# Reshaping a nanobody interface with phosphocarrier protein

Target, a phosphocarrier protein from the Terrabacteria group: MEQCKYVITDELGIHARPAGQLVQLAGKFACELRLVNAQGEQCDLRQVFKVLSLGVRCGDQVTVVADGVDESAACAALQAFLRENL

Starting nanobody: EVQLVESGGGLVQPGGSLRLSCTTSTSRFDDYMMGWYRQAPGKQRELVASIVGEDYTEYADSMKGRFTISRDNARNTVFLEMNNLTTEDTAVYYCNALRGYYRSDDGDYWGQGTQVTVSS

Co-folded model of the target and the binder:
């Protein structure tokens, strides 16, 4: 199990376009992937509507939790995506 | 401000089909989650379908398999294809656009609605 944290800088938070891109990226990995919001609520990172429902805002810290064979590659890729797009 | 204009409603017989359209006024259409909701007389507004990007769709359980949401980003338009209609599908259908996080004043827009009536 691996975790990575990131503070969202996008003024709209995790909104529809980057949410769809994030979920598409998550689909490239075999491990379990969850997204955790600042309140500790979490969802499957492959379900875009649940990602949007977390209500992640600008300034919120999120945690990506990866658990499986490719967890390190998944965390690295998702953190890079967050840094470049959110 | 985003303006949404629904069209394609009307009277149809049970077992029939309709295609609803909703055109938006925004240059940022691809940034929006688009949705269709409906409200029958005496009932609360309920989700019918939502779409994010081209591929991520969600349907209310009772609509799955009969209704298809899609979007044409070049024309700033979202569609609802409705098949095998029954009288229980009679309602006003509303288009919705959401860009920000949930319930942001700046990113949650509704159309005026289009009436769908399923009757013999």
């Amino acid at each position: 199990m691996e975790q990575c944290k990131y503070v969202i800088t996008d003024e709209l938070g995790i909104h529809a376009r980057p949410a769809g891109q994030l979920v598409q990226l998550a689909g490239k990995f075999a491990c379990e992937l969850r997204l955790v919001n600042a309140q500790g609520e979490q969802c499957d990172l492959r379900q875009v509507f649940k990602v949007l429902s977390l209500g992640v805002r600008c300034g919120d810290q999120v945690t990506v939790v990866a658990d499986g064979v490719d967890e390190s590659a998944a965390c690295a890729a998702l953190q890079a995506f967050l840094r470049e797009n959110l | 401000e985003v303006q949404l204009v629904e069209s394609g409603g009307g009277l149809v017989q049970p077992g029939g089909s309709l295609r609803l359209s909703c055109t938006t006024s925004t240059s940022r259409f691809d940034d929006y989650m688009m949705g269709w909701y409906r409200q029958a007389p005496g009932k609360q507004r309920e989700l019918v379908a939502s779409i994010v990007g081209e591929d991520y769709t969600e349907y209310a359980d009772s609509m799955k398999g009969r209704f298809t949401i899609s979007r044409d980003n070049a024309r700033n338009t979202v569609f609802l294809e409705m098949n095998n209609l029954t009288t229980e599908d009679t309602a006003v259908y509303y288009c919705n656009a959401l860009r920000g996080y949930y319930r942001s004043d700046d990113g949650d827009y509704w159309g005026q609605g289009t009436q769908v009536t399923v009757s013999s």

The site combined helical target residues, including Ala16, Arg17, Val23, Val48, Phe49 and Leu52, with loops around Leu12 and Arg57. Initially, the binder's Asp30 and Asp31 formed salt bridges with target Arg17. Its Met33, Ser50, Val52 and Glu58 gathered around target Phe49, and its Tyr56 lay against target Val23 and Val48. In CDR3, Arg99 met target Leu12 and Tyr101 met target Arg57.

All structures and binding changes here were computed, not measured. Numbering is sequential along each chain, and residues are the binder's unless assigned to the target. Each mutant was built on and compared with the template, the best design so far.

## 1. Asp30Glu

Asp30Glu was scored as inconsequential for predicted binding. Asp30 in CDR1 had formed a salt bridge with target Arg17, whereas the longer glutamate only grazed it. That bridge seemed dispensable here, and the template stayed.

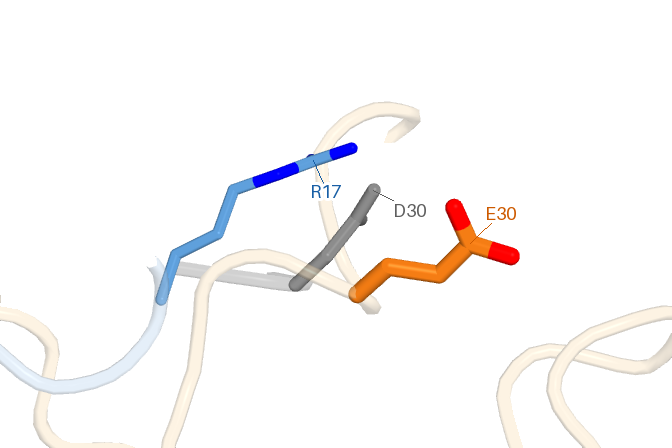
Asp30Glu beside target Arg17, with the old side chain gray, the new one orange and the target blue. In every panel, a dashed line is a polar contact in that particular model; some don't hold up in repeat predictions, and the text doesn't count them.

## 2. Arg99Leu

The Arg99Leu mutant was predicted to bind about as well and was not kept. Both side chains rested on target Leu12, suggesting that this contact depended on aliphatic carbons more than on charge.

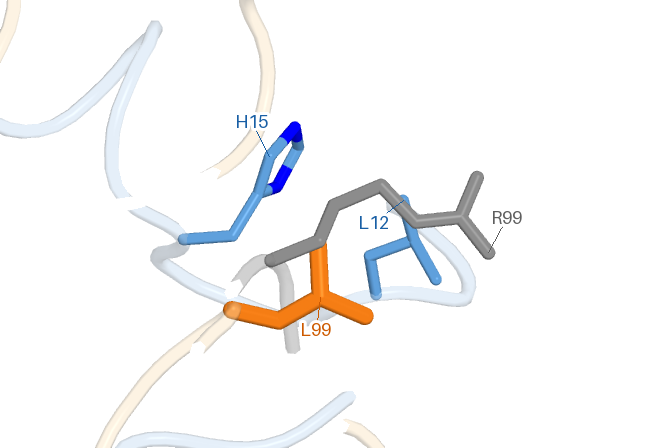
Arg99Leu with target Leu12 and His15.

## 3. Arg103Gly

Following Arg103Gly, the binder was expected to bind more tightly, and it became the template. Neither CDR3 residue made steady contact with the target. Elsewhere, Val52 moved from target Phe49 to Gly20, Asp55 gained a hydrogen bond to target Gln24, Tyr56 gained one to the target Arg46 backbone, and Arg99 left target Leu12. Glycine may have let the loop settle differently.

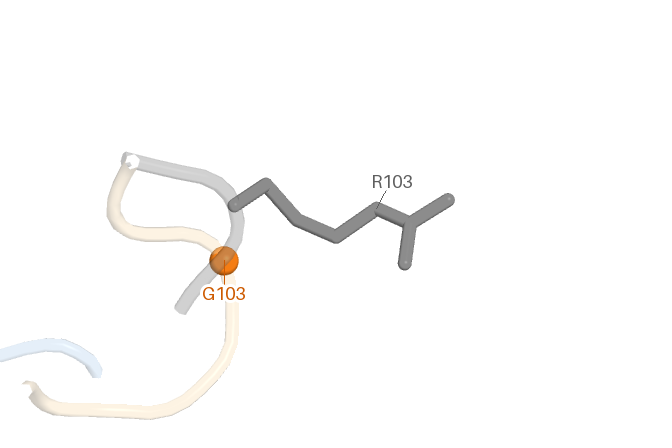
Arg103Gly, with no target residue near enough to draw.

## 4. Gly100Met

The model said Gly100Met weakened the interface. Glycine had brushed target His15 and Leu52, while methionine lay against target Val48 in a different binding pose. The original arrangement may have lacked room for a bulky side chain.

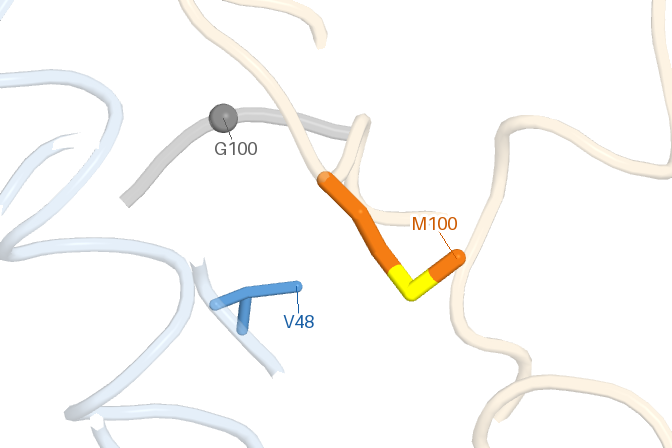
Gly100Met with target Val48, the old binder overlaid on the new pose.

## 5. Tyr101Leu and Tyr102Leu

Together, Tyr101Leu and Tyr102Leu left predicted binding far weaker. Tyr101 had covered target Leu52, Gly55, Val56 and Arg57. Tyr102 had covered target Phe49, Leu52 and Ser53, with a backbone hydrogen bond to that leucine. Leu101 merely skimmed target Leu12 and Arg57, and Leu102 found no stable partner. The broad rings probably mattered, though their contributions were not separated here.

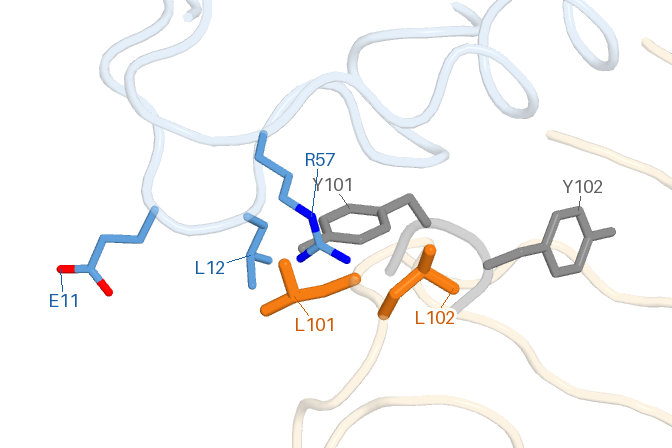
Tyr101Leu and Tyr102Leu with target Glu11, Leu12 and Arg57, the old binder overlaid on the new pose.

## 6. Tyr102Arg

The computed verdict on Tyr102Arg was detrimental. Arginine preserved the backbone bond to target Leu52 but lost the ring's packing against target Phe49, Leu52 and Ser53. Neighbouring Tyr101 also lost contacts. A flexible, charged chain apparently suited this largely nonpolar patch poorly.

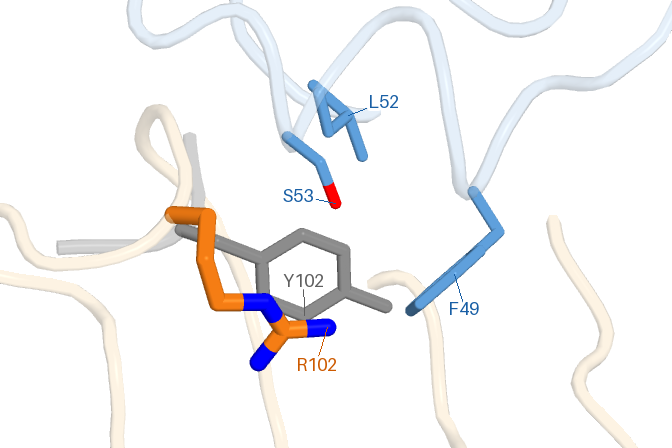
Tyr102Arg with target Phe49, Leu52 and Ser53.

## 7. Gly107Tyr

The Gly107Tyr mutant was predicted to bind better and became the template. Glycine had made no steady contact, whereas tyrosine reached target Leu12, plausibly burying more hydrophobic surface. Arg99 returned to that leucine and Val52 to target Phe49, while the contacts gained with Arg103Gly disappeared.

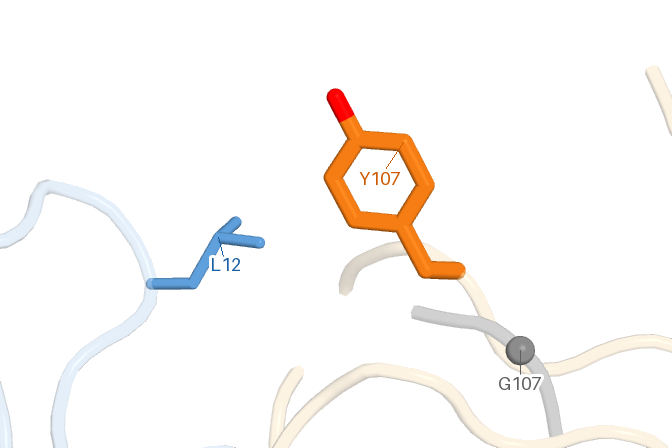
Gly107Tyr with target Leu12.

## 8. Arg99Gly

After Arg99Gly, much looser binding was expected. Arginine had leaned on target Leu12 and shared a backbone hydrogen bond with target Ala16; glycine kept neither interaction, and Tyr101 and Tyr102 lost contacts too. Since leucine had been tolerated earlier, lost bulk or added flexibility seemed likelier causes than lost charge.

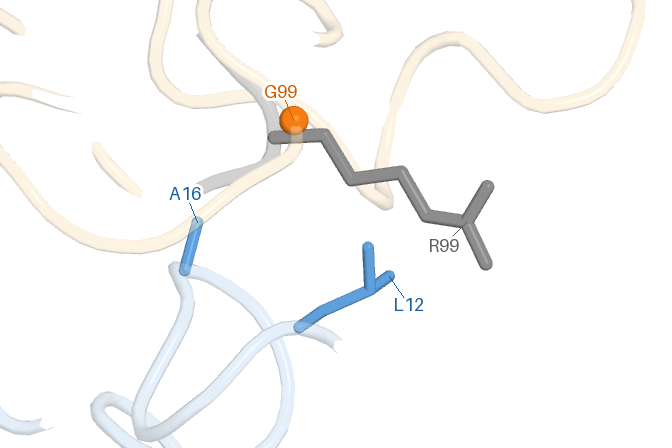
Arg99Gly with target Leu12 and Ala16.

## 9. Tyr101Thr

In the model, Tyr101Thr greatly weakened the interface. Tyrosine's packing on target Leu52 and Gly55 through Arg57 gave way to glancing contacts with target Leu12 through Ile14 and Val56. The backbone bonds from Arg99 and Tyr102 also vanished, suggesting that the ring helped seat its neighbours.

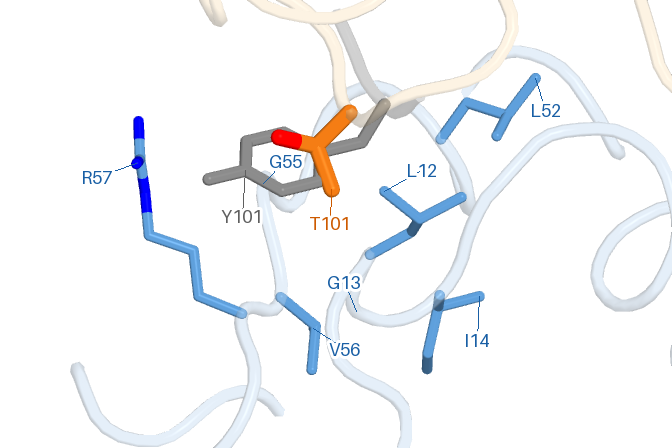
Tyr101Thr with target Leu12 through Ile14, Leu52 and Gly55 through Arg57.

## 10. Met33Val

Met33Val left the binder with far lower predicted affinity. Methionine had touched target Phe49, but the shorter, branched valine met target Ala16 instead, and Tyr101 slipped off target Leu52 and Val56. Methionine's reach may have been important.

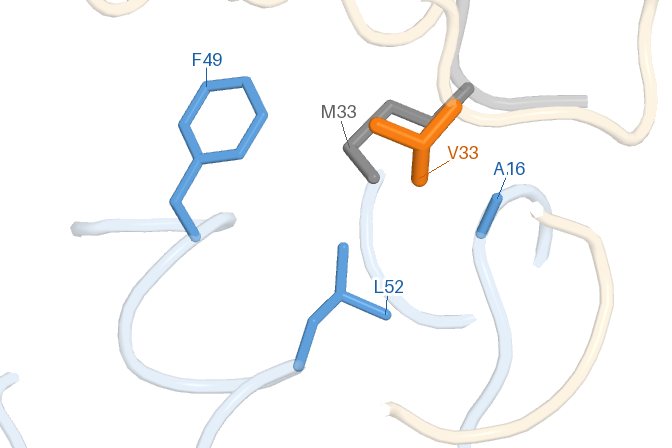
Met33Val with target Ala16, Phe49 and Leu52.

## 11. Glu58Tyr and Tyr102Leu

Glu58Tyr with Tyr102Leu was scored as detrimental to predicted binding. Tyr58 kept glutamate's contact with target Phe49 and added target Gln47 and Lys50, while Leu102 retained tyrosine's partners. However, Ser50 and Val52 lost target Phe49 as Leu47 gained it, and Arg99 lost target Leu12. Neither change could be blamed alone.

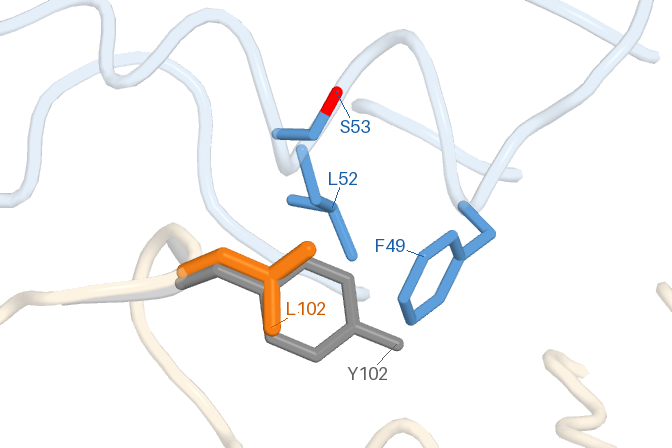
Tyr102Leu with target Phe49, Leu52 and Ser53.

## 12. Tyr32Lys and Ser50Arg

The mutant carrying Tyr32Lys and Ser50Arg was predicted to bind much less well. Position 32 still grazed target Ala16 and position 50 still met target Phe49, but Arg99 lost its backbone bond and Tyr101 part of its packing. Added positive charge or crowding at position 50 might have disturbed CDR3 indirectly.

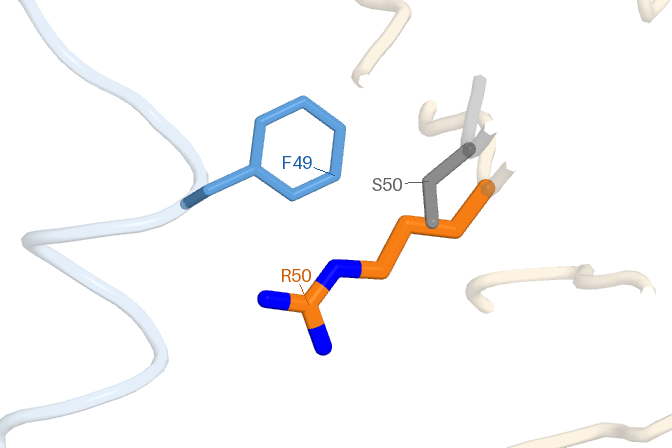
Ser50Arg with target Phe49.

## 13. Arg99Asp and Gly100Leu

Following Arg99Asp and Gly100Leu, binding was expected to be far weaker. The pose changed: position 99 exchanged target Leu12 and Ala16 for a backbone hydrogen bond to target Gln24, and Leu100 pressed on target Gly20 and Val48, replacing glycine's light contacts. This echoed Gly100Met, although aspartate could also have contributed.

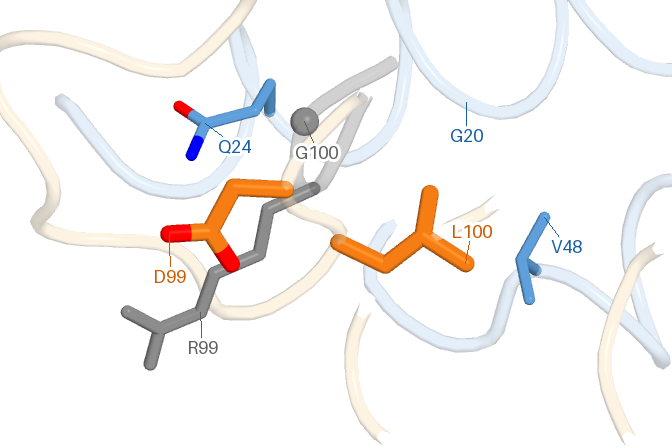
Arg99Asp and Gly100Leu with target Gly20, Gln24 and Val48, the old binder overlaid on the new pose.

## 14. Met33Leu

The model indicated that Met33Leu weakened the interface. Leucine retained target Phe49 and added target Val48, so the contacts did not explain the loss. Taken with the valine result, it hinted at a preference for an unbranched chain.

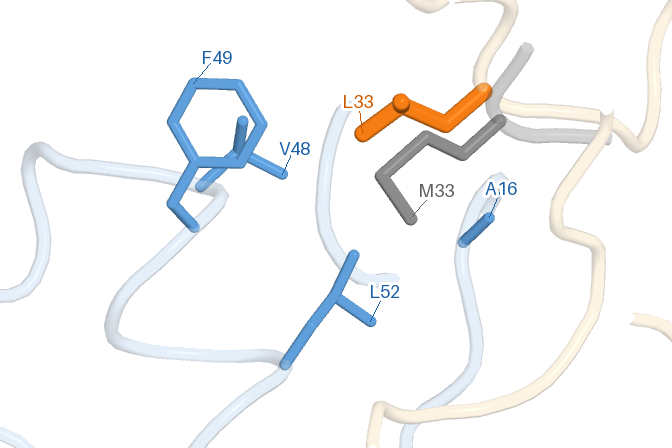
Met33Leu with target Ala16, Val48, Phe49 and Leu52.

## 15. Asp108Asn

Asp108Asn left computed binding weaker. Neither residue steadily touched the target, yet Val52 lost target Val48, Tyr101 lost target Leu52, and Arg99 lost its bond to target Ala16. The carboxylate perhaps supported the shape of CDR3.

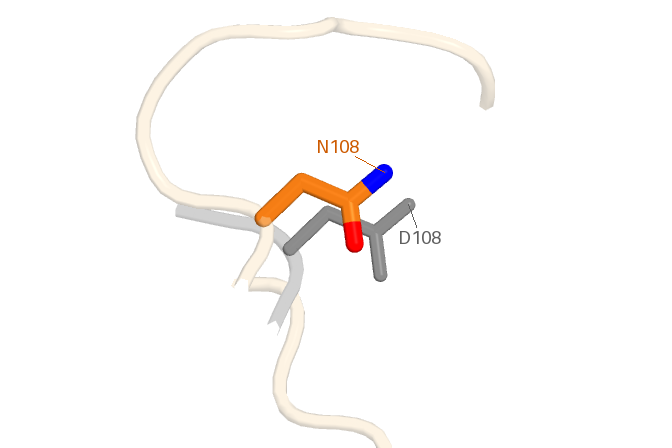
Asp108Asn, with no target residue near enough to draw.

## 16. Tyr56Phe and Tyr102Trp

The computed verdict on Tyr56Phe with Tyr102Trp was strongly detrimental. Phe56 kept tyrosine's packing and added target Gly20 and Gln24, but lost the hydrogen bond to the latter's backbone. Trp102 lost target Ser53 and the backbone bond to target Leu52, and Tyr101 shed contacts. The indole may have been too large, but it was not tested alone.

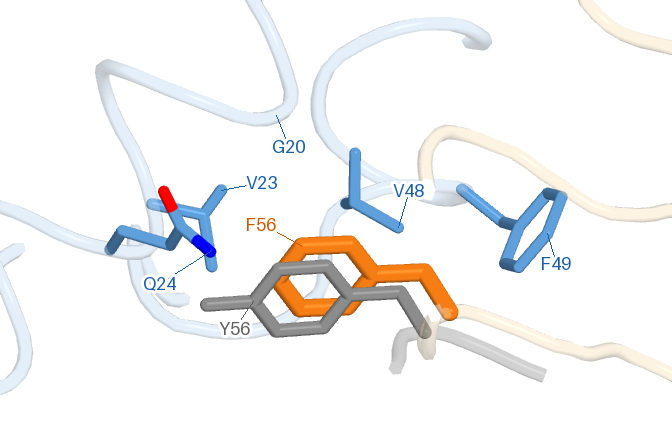
Tyr56Phe with target Gly20, Val23, Gln24, Val48 and Phe49.

## 17. Asp30Glu and Tyr56Leu

The mutant combining Asp30Glu and Tyr56Leu was predicted to bind better and became the template. Asp30 had by now only brushed target Arg17, and glutamate restored the salt bridge. Leu56 sat on target Gly20 and Val48, giving up target Val23, Phe49 and the Gln24 hydrogen bond. Asp30Glu had been neutral on an earlier template, so the gain could have come from either change or both.

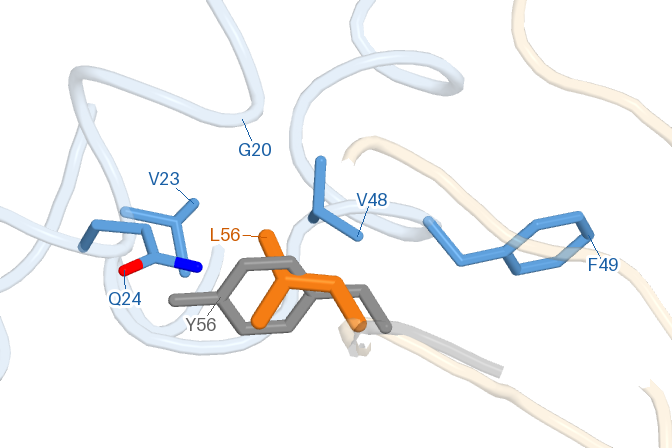
Tyr56Leu with target Gly20, Val23, Gln24, Val48 and Phe49.

## 18. Asp106Gly

After Asp106Gly, about the same affinity was expected, and the template stayed. Neither residue had a lasting target contact, consistent with a side chain that contributed little.

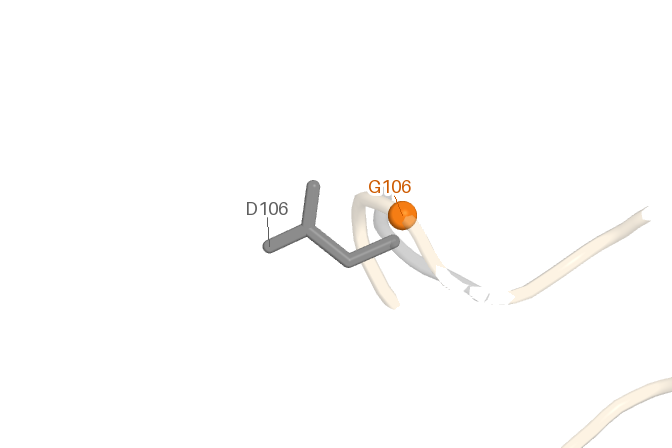
Asp106Gly, with no target residue near enough to draw.

## 19. Glu58Gly

Glu58Gly left predicted binding far weaker. Glutamate in CDR2 had rested against target Phe49, which glycine scarcely reached. Its methylene groups probably helped cover the ring, though glycine might also have loosened the backbone.

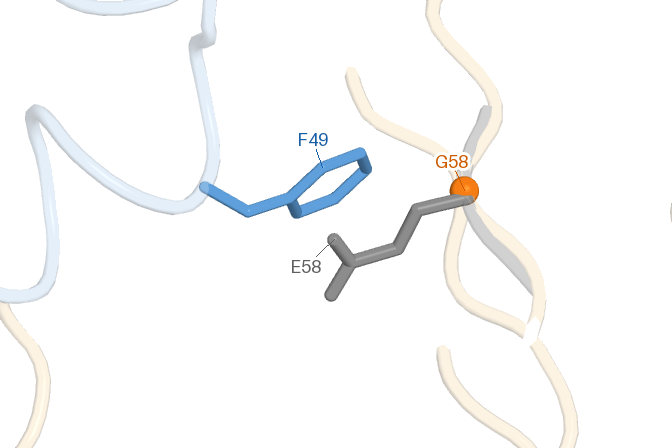
Glu58Gly with target Phe49.

## The final design and what the target wants

The best design carried Asp30Glu, Tyr56Leu, Arg103Gly and Gly107Tyr. It was predicted to bind far better than the starting nanobody, with a confidently modelled interface.

Final sequence: EVQLVESGGGLVQPGGSLRLSCTTSTSRFEDYMMGWYRQAPGKQRELVASIVGEDLTEYADSMKGRFTISRDNARNTVFLEMNNLTTEDTAVYYCNALRGYYGSDDYDYWGQGTQVTVSS

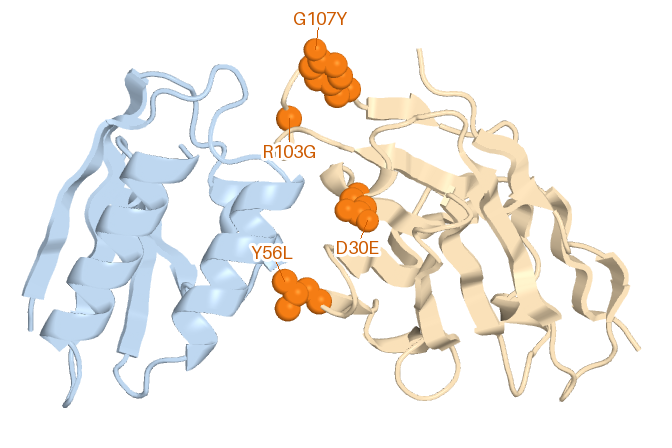
The final complex, with the target pale blue, the binder pale orange and the changed side chains as orange spheres.

The predictions favored tyrosines at 101 and 102, covering the target from Phe49 to Arg57, and a substantial side chain at 99 joining Tyr107 on target Leu12. Backbone hydrogen bonds to target Ala16 and Leu52 accompanied this packing. Around target Val48, Phe49 and Leu52, they favored flexible Met33 and the reach of Glu58, alongside the unvaried Val52. Leu56 and Glu30 were favored as a pair, with the acids at 30 and 31 facing target Arg17. Away from direct contact, glycine was preferred at 103 and aspartate at 108.

The predictions argued against bulk at 100, smaller nonaromatic residues at 101, arginine at 102, branched replacements at 33, glycine at 58 or 99, and paired positive charges at 32 and 50. Many disfavored mutants pulled Tyr101 off target Leu52, making that contact worth checking after any change.